# Reshaping an antibody Fv against NAD kinase

The target is NAD kinase (nadK) from *Syntrophomonas wolfei* subsp. *wolfei*.

Target sequence: MKIILVNNRFKENTEKKAQEIAGQLSALNVEVIIDNGLDEPYAGTVDFIMVLGGDGTMLRAARRYGQRAIPVLGVNMGTVGFLSNIEINELAEYLPLILREEYSLEARMMLEVAVFQQQSLLTRVFCLNELLLRSNSPRMLSFALEISGQKLEPYRGDGLIVSTTTGSTAYSLSAGGPIADPQLDAFIVTPVASHIINKRPLVVSPEREISLHLLEEREAIIGIDGQIKMDFGAENRVLIKRAPHPLLMVNLKAKPFFTSIDRSLQRQ

Starting Fv, with each chain numbered sequentially: VH: QVQLVQSGAEVKKPGSSVKVSCKASGGYFSSYAIHWVRQAPGQGLEWMGVIIPILGTADYNQRFKGRVTITADESTSTAYMELSSLRSEDTAVYYCARGHTYKTSSGYFDYWGQGTLVTVSS VL: DIVMTQTPLSLSVTPGQPASISCRSSQSLLHSSGFNYLHWYLQKPGQSPQLLIYLGSNRASGVPDRFSGSGSGTDFTLKISRVEAEDVGVYYCMQALQTPLTFGQGTKLEIK

Co-folded model of the target and the binder:
């Protein structure tokens, strides 16, 4: 059995704990690949991904491995989030179940984001939470949103968020979007500081294609999961679709989403 | 409680097709592999294929070589098995079964449907 | 394809006596994970098959402890320490190491 162990080397104690867990797994004849974010994603075949850390570490794992149909387990290292399933002190208890593959999976929709300059594809990335379009200057943006070829009235404000249902509790929530059940597939389109009162958050079918471009020359940024950013200007366009594959999250321990919302939000 | 409920018995002519349904309740549907197994009268069990609804992928026993199609509808928690170009030797009880994992192999079948008798006669 | 061979094909047992069923595979069923991907099912008369033993030796939920599975690699055994009337039916082993999944021929157990 081969496992990727994902950690964040800059977070206190996570590197030491990753080495401890790797040692325990190796003693059980499990081959361990450590991904601390420094190297390219491991390209070889693996059976399981274990993420040690909070939601941010899970987001990086999702971007690196989410399209590969590999089970991903979130292991909380102290700060309660939305994407962990078990606590680090429970790992020994659950390890036999992991090795026997006695767990269920929950699919989480991901976004496929394609950024163009004029007609040329610049980059394609995947994300678990959201794409953010925002101003990179004191001036507000004027931009166009199209949904499956349908042009909405122009937007004016600080920007826009296109999130998954998983991302509904992240930046989208702070910008006034709804909390969504992460078992639903949908886009949530949330304006950021809109000057146009009629621009409400939209919940959109995952079968739609969403397109964004600027209507005037301004400095803007595309943000991905709050962790990657790219310059975005008047010659750029971004196309957003449901990713070909969902993130496959491991469910070992029941974690009721609705009864835990207040507690999880308080710790963000 | 997980339950797998299959569609009713069918009588078919040689050369036609049959589509058997398998509706799951009482648990997650998409996160488990759904297998199809048949049993001819007085005979043993024969694995036909599998679908993994969460991945949208299927795998088939080569014995059926393009005659079997397995699909799933996540919105209704229902798997389907369609067998085409029916022959008299296709007369059997057809079972759906849930694997304990999402993989096409390594799984054991913890829940079985009640079976669907398909009779192929002129 | 992995061929699964069961012996005997038929077994007649006096109530309270032990029974033993052998299952042999054409290749090792021991996976690199350390598990044997060999499962046992019981099909009682007029019923669907039901899981009895998984991964060579683990009893499924609700299965009495008079049932035990053993073996590794290519040779596996199902034992019933004391046969009861409710144990009547056909026992199948199945390999799940690779597709196509394959069953043994079945062993019919009857009460004398």
């Amino acid at each position: 059995m081969k496992i990727i162990l994902v950690n964040n080397r800059f977070k206190e104690n996570t590197e030491k704990k990753a080495q401890e867990i790797a040692g325990q797994l190796s003693a059980l004849n499990v081959e361990v690949i450590i991904d601390n974010g420094l190297d390219e994603p491991y390209a070889g075949t693996v059976d399981f991904i274990m993420v040690l850390g909070g939601d941010g570490t899970m987001l990086r794992a999702a971007r690196r491995y989410g399209q590969r149909a590999i089970p991903v387990l979130g292991v909380n290292m102290g700060t309660v989030g939305f994407l962990s399933n078990i606590e680090i002190n429970e790992l020994a208890e659950y390890l036999p179940l992991i090795l026997r593959e006695e767990y269920s999976l929950e699919a989480r929709m991901m976004l496929e984001v394609a950024v163009f300059q004029q007609q040329s594809l610049l980059t394609r990335v995947f994300c678990l939470n959201e794409l953010l379009l925002r101003s990179n200057s004191p001036r507000m943006l004027s931009f166009a949103l199209e949904i499956s070829g349908q042009k909405l009235e122009p937007y004016r404000g600080d920007g826009l968020i296109v999130s998954t249902t998983t991302g509904s509790t992240a930046y989208s929530l702070s910008a006034g979007g709804p909390i969504a059940d992460p078992q639903l597939d949908a886009f949530i389109v949330t304006p950021v500081a809109s000057h146009i009162i009629n621009k409400r958050p939209l919940v959109v079918s995952p079968e739609r294609e969403i397109s964004l471009h600027l209507l005037e020359e301004r400095e803007a940024i595309i943000g991905i999961d709050g962790q990657i950013k790219m310059d975005f200007g008047a010659e750029n366009r971004v196309l957003i679709k449901r990713a070909p594959h969902p993130l496959l999250m491991v469910n070992l321990k029941a974690k009721p989403f609705f009864t835990s919302i207040d507690r999880s939000l308080q710790r963000q | 409680q997980v339950q797998l409920v299959q569609s009713g018995a069918e009588v078919k002519k040689p050369g036609s097709s049959v589509k058997v349904s398998c509706k799951a309740s009482g648990g997650y549907f998409s996160s488990y592999a759904i297998h199809w197994v048949r049993q001819a009268p007085g005979q043993g069990l024969e694995w036909m294929g599998v679908i993994i609804p969460i991945l949208g992928t299927a795998d088939y026993n080569q014995r059926f070589k393009g005659r079997v199609t397995i699909t799933a509808d996540e919105s209704t928690s229902t798997a389907y098995m369609e067998l085409s170009s029916l022959r008299s030797e296709d007369t059997a009880v057809y079972y759906c079964a849930r694997g304990h994992t999402y993989k096409t192999s390594s799984g054991y079948f913890d829940y079985w449907g009640q079976g669907t008798l398909v009779t192929v006669s002129s | 394809d992995i061929v699964m061979t069961q012996t005997p094909l038929s077994l007649s047992v006096t109530p309270g006596q032990p029974a033993s069923i052998s299952c042999r595979s054409s290749q090792s069923l021991l996976h690199s994970s350390g598990f044997n991907y060999l499962h046992w099912y019981l099909q009682k008369p007029g019923q669907s098959p039901q899981l009895l033993i998984y991964l060579g030796s683990n009893r499924a939920s609700g299965v009495p402890d008079r049932f035990s599975g053993s073996g590794s690699g290519t040779d596996f055994t199902l034992k019933i320490s004391r046969v009861e009337a409710e144990d009547v039916g056909v026992y199948y082993c199945m390999q799940a190491l690779q597709t196509p999944l394959t069953f043994g021929q079945g062993t019919k157990l009857e009460i004398k």

Every structure and binding outcome here comes from computation rather than experiment.

## Step 1: heavy Y28T/S106T

With heavy Y28T/S106T in place, the Fv is predicted to bind as poorly as before. The swaps remove a ring from CDR-H1 and add a methyl group in CDR-H3. Neither version docks convincingly, so we have no contacts to interpret and keep the starting design.

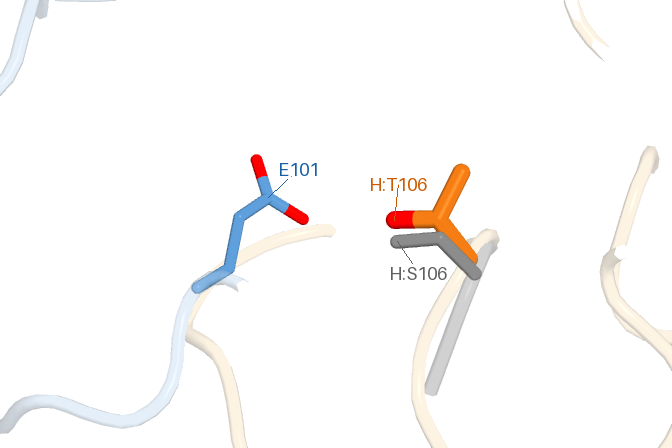
Heavy S106T near target Glu101, with the old side chain gray, the new one orange and the target blue. These views use one predicted model apiece and draw its polar contacts as dashes; the description keeps to bonds found in a majority of the models.

## Step 2: heavy Y28T/Y102F

Here the Fv carries heavy Y28T/Y102F and matches the running best's poor predicted binding. Removing the hydroxyl from heavy Tyr102 in CDR-H3, alongside the CDR-H1 swap, leaves the placement unresolved. Neither swap is kept.

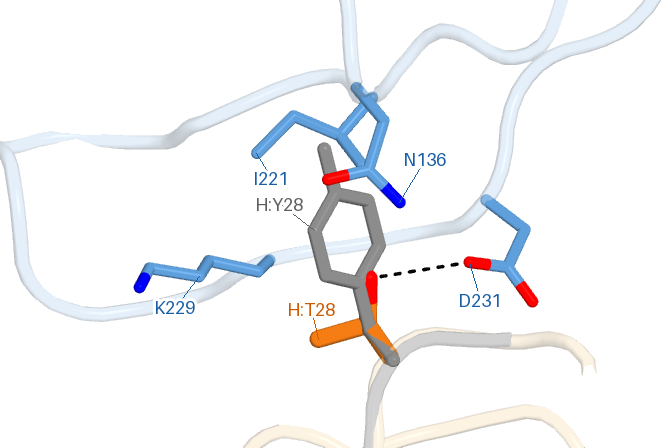
Heavy Y28T near target Asn136, Ile221, Lys229 and Asp231, with the old binder superposed on the new pose.

## Step 3: heavy T101N, light F35M

The heavy T101N, light F35M variant is expected to bind just as poorly. An amide in CDR-H3 and a flexible thioether in CDR-L1 still yield no reliable orientation, so the starting design stands.

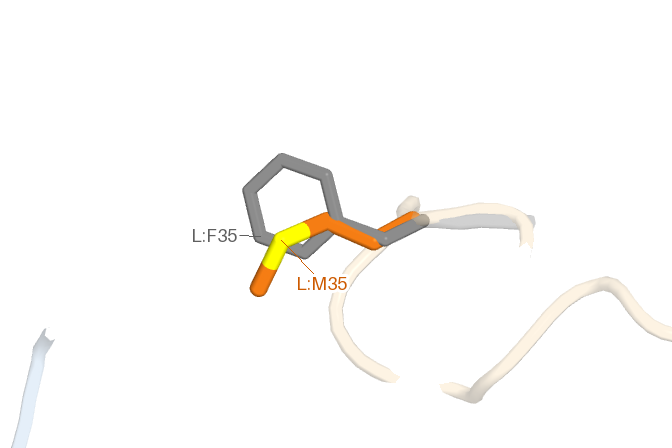
Light F35M, with the old binder superposed on the new pose and no target residue close enough to draw.

## Step 4: heavy Y28T, light L55R

Once heavy Y28T and light L55R go in, predicted binding tightens. The Fv now has a definite placement. Light Arg55, in CDR-L2, lies against the target's helical Arg100 and hydrogen-bonds to its backbone, while heavy Thr28 only grazes target Leu105. Leucine's side chain cannot make that bond, and heavy Y28T brought no gain in its earlier pairings, so the arginine is the likelier contributor. Both swaps carry forward.

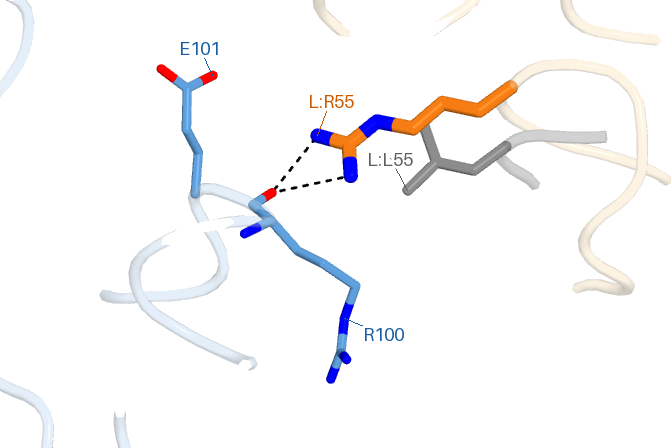
Light L55R beside target Arg100 and Glu101.

## Step 5: light R55L/Q98Y

Carrying light R55L/Q98Y, the Fv falls below the running best in modelled binding. Its placement becomes uncertain again. Losing the hydrogen bond to target Arg100 is a plausible cause, since light Gln98 in CDR-L3 had no lasting contact to lose, but the bulkier tyrosine could also interfere. Both swaps are dropped.

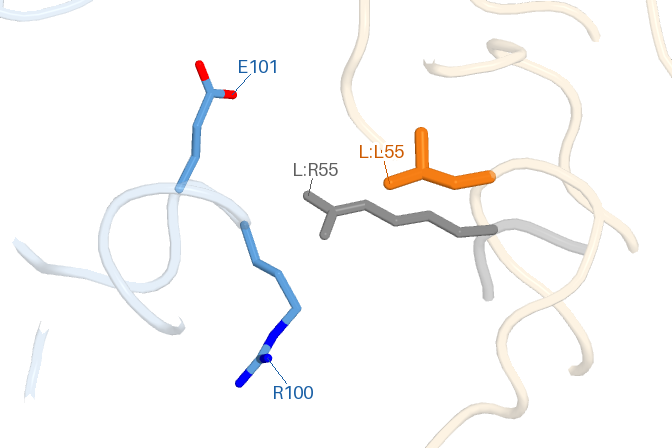
Light R55L beside target Arg100 and Glu101.

## Step 6: heavy T57Y/Y102W/S106H, light S33I/R55L

The variant combining heavy T57Y/Y102W/S106H with light S33I/R55L is predicted to bind far better. Heavy Trp102 rests against target Pro71 and Leu105 as the tyrosine did, offering these nonpolar residues a broader ring. Heavy His106 hydrogen-bonds to target Glu101, which the shorter serine only brushed. Light Ile33 turns a glancing contact with target Met1 into hydrophobic packing, while heavy 57 in CDR-H2 remains unengaged.

Light Leu55 stays against target Arg100 without the backbone bond. Heavy His100 now bonds to that backbone, which may explain why leucine is tolerated here. Heavy Tyr32 also meets target Ser104 and heavy Lys103 meets target Glu101, though heavy Leu55 leaves target Ala69. All five swaps are kept, and the credit belongs to the set.

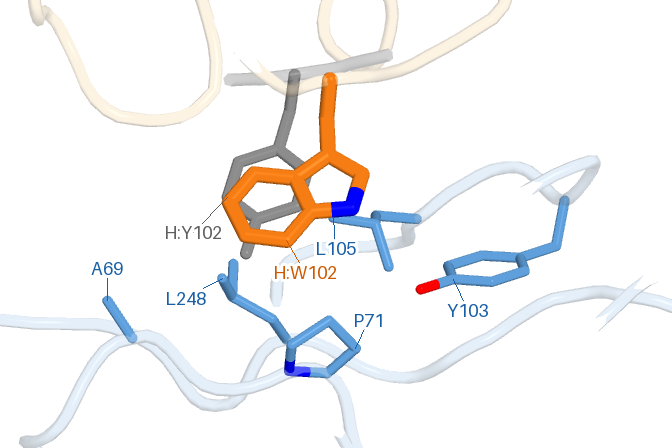
Heavy Y102W among target Ala69, Pro71, Tyr103, Leu105 and Leu248.

## Step 7: heavy Y57T/T104P

With heavy Y57T/T104P introduced, the Fv is expected to bind more tightly. Neither position holds the target before or after, but heavy Leu55 regains target Ala69 and light His31 settles against target Met1. The effect looks indirect, perhaps through proline restricting CDR-H3, though the contacts cannot establish that. This becomes the running best.

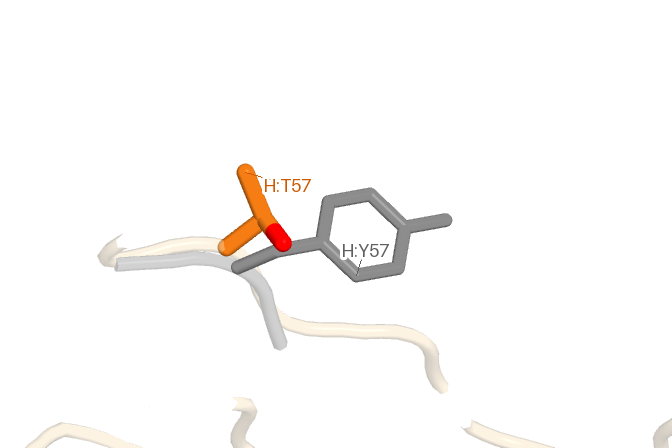
Heavy Y57T, with no target residue close enough to draw.

## Step 8: light H31R/L55F/N58D

Bearing light H31R/L55F/N58D, the Fv outperforms the running best in computed binding. Light Asp58 forms a salt bridge with target Arg100, where asparagine had no stable contact. Light Phe55 takes over leucine's packing against the same arginine. Light Arg31 touches target Met1 more lightly than histidine did, and heavy Leu55 loses target Ala69. A ring beside a carboxylate suits arginine's flat, positive end, so the CDR-L2 pair probably supplies the gain, although no swap is isolated. All three stay.

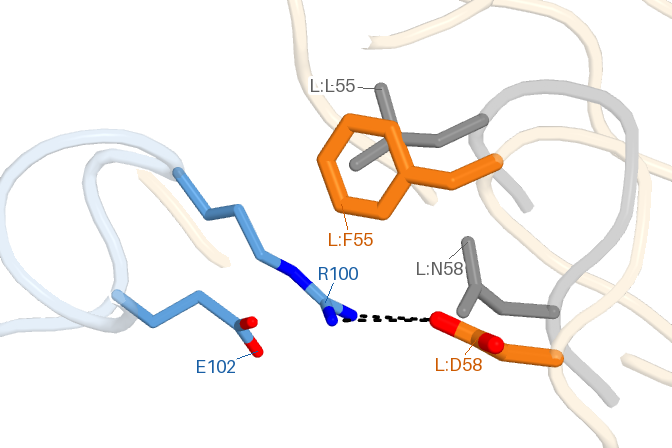
Light L55F/N58D beside target Arg100 and Glu102.

## Step 9: light S32D

The light S32D variant is predicted to bind about as well. This CDR-L1 residue hydrogen-bonds to target Asn29 through its own backbone, so the bond survives the swap. Aspartate adds packing there, but heavy Ser31 and Tyr32 come away from target Ser104, possibly offsetting it. The running best is unchanged.

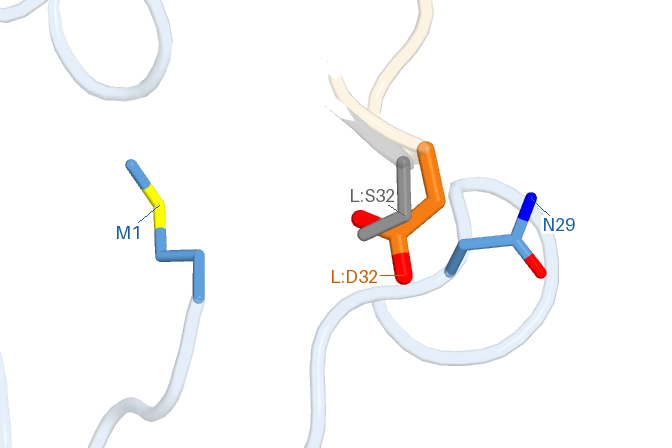
Light S32D beside target Met1 and Asn29.

## Step 10: heavy S30K/P104T, light S32D

Once heavy S30K/P104T and light S32D are made, modelled binding tightens slightly. Neither heavy position has a persistent contact before or after, and light Asp32 preserves the backbone bond to target Asn29. The contacts do not explain this small gain, though heavy Pro104 appears dispensable here. All three swaps carry forward.

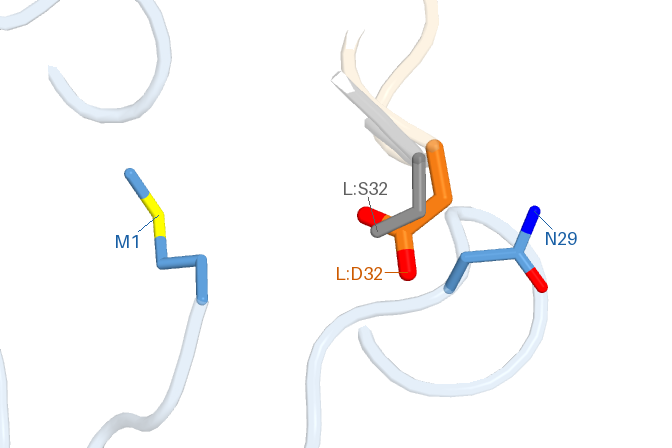
Light S32D with target Met1 and Asn29 alongside.

## Step 11: heavy G56S/T57R, light F35L

This Fv, carrying heavy G56S/T57R and light F35L, matches the running best in predicted binding. Both CDR-H2 positions remain unengaged. Light Phe35 spanned target Leu99 and Arg100, whereas the smaller leucine reaches only the arginine. New packing between heavy His106 and target Glu101 may compensate. None of the swaps is kept.

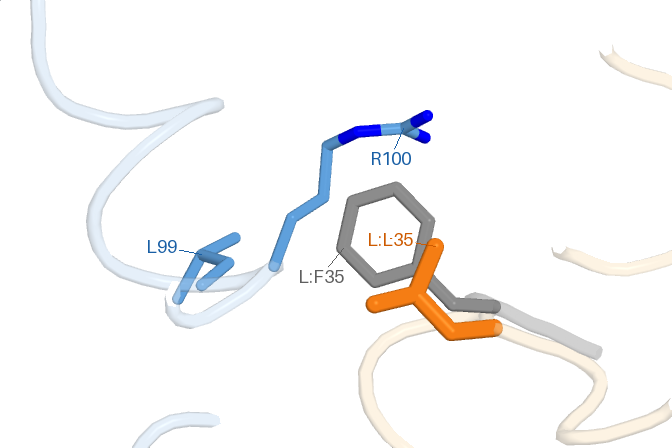
Light F35L beside target Leu99 and Arg100.

## Step 12: heavy W102G

The heavy W102G variant is expected to bind worse. In the running best, the tryptophan lies against target Pro71, Tyr103 and Leu105 and hydrogen-bonds to that tyrosine. Glycine retains none of this.

The disturbance spreads: heavy Ser31 loses target Ser104, heavy Ile54 loses target Ala107, and heavy His100 moves its bond from the backbone of target Arg100 to that of target Glu102. New contacts from heavy Thr101 and Lys103, to target Glu101 and Asp47 respectively, do not recover the loss. This single swap suggests that the ring anchors CDR-H3, and tryptophan stays.

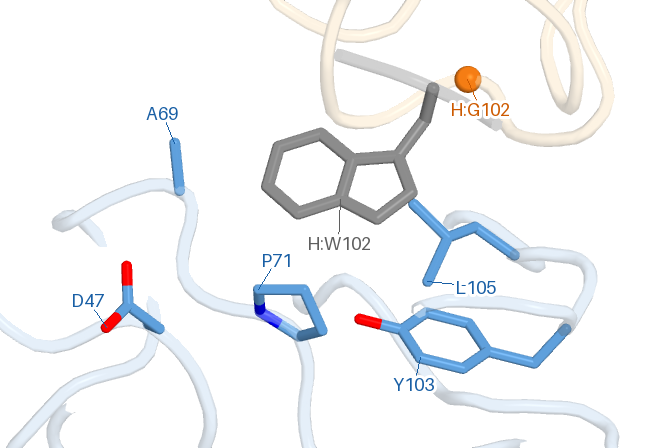
Heavy W102G among target Asp47, Ala69, Pro71, Tyr103 and Leu105.

## Step 13: heavy G56S, light F35L

With heavy G56S and light F35L installed, the Fv is predicted to bind much as before. Heavy 56 still finds no partner, and light Leu35 again gives up target Leu99 while keeping Arg100. Heavy Leu55, heavy His106 and light Arg31 gain packing against target Leu248, Glu101 and Met1 respectively, without a clear net benefit. The running best stands.

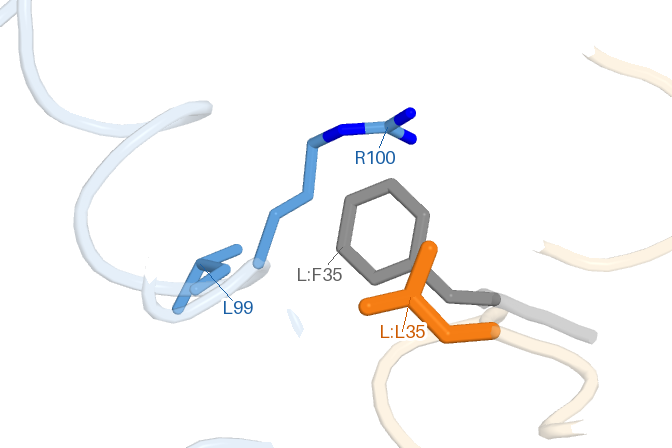
Light F35L with target Leu99 and Arg100 alongside.

## Step 14: heavy V50G, light F35L

Carrying heavy V50G and light F35L, the Fv surpasses the running best in computed binding. Light Leu35 once more retains only target Arg100. Heavy Leu55 gains target Ala69 and Leu248, and heavy His106 replaces heavy Lys103 in packing against target Glu101.

Heavy 50, in CDR-H2, has no sustained target contact as either residue. Since earlier variants containing light F35L were neutral, removing the valine may help indirectly by letting its loop settle, though it is never tested alone. Both swaps are kept.

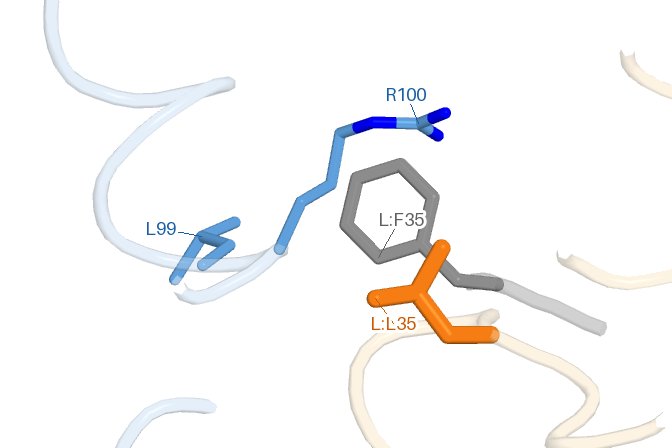
Light F35L near target Leu99 and Arg100.

## The resulting design

The step 14 design is the best overall, with a confidently modelled interface and far better predicted binding than the start. It carries heavy Y28T/S30K/V50G/Y102W/S106H and light H31R/S32D/S33I/F35L/L55F/N58D.

Final sequence: VH: QVQLVQSGAEVKKPGSSVKVSCKASGGTFKSYAIHWVRQAPGQGLEWMGGIIPILGTADYNQRFKGRVTITADESTSTAYMELSSLRSEDTAVYYCARGHTWKTSHGYFDYWGQGTLVTVSS VL: DIVMTQTPLSLSVTPGQPASISCRSSQSLLRDIGLNYLHWYLQKPGQSPQLLIYFGSDRASGVPDRFSGSGSGTDFTLKISRVEAEDVGVYYCMQALQTPLTFGQGTKLEIK

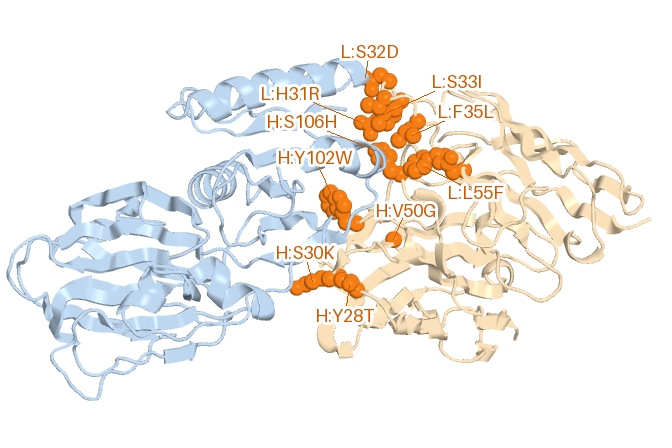
The whole final complex, with the target pale blue, the binder pale orange and side chains that differ from the start as orange spheres.

## What this target wants from a binder

The predictions favor a large aromatic at heavy 102, against target Pro71 and the strand residues Leu105 and Leu248. Heavy Ile54 and Leu55 extend that hydrophobic cover.

Around target Arg100, they favor nonpolar side chains at light 35 and 55, an acid at light 58, and a hydrogen bond from heavy His100 to the target backbone. The adjoining acidic loop takes donors and positive charge: heavy His106 and Lys103 for target Glu101, and heavy Tyr108 for target Glu102. At the target's N-terminus, light Ile33 and Arg31 cover Met1, with that arginine also forming a salt bridge to target Asp47.

Most of these preferences rest on grouped swaps or the final model. The clearest thing to avoid is stripping the ring from heavy 102, and leaving the backbone of target Arg100 without a partner also looks unfavorable.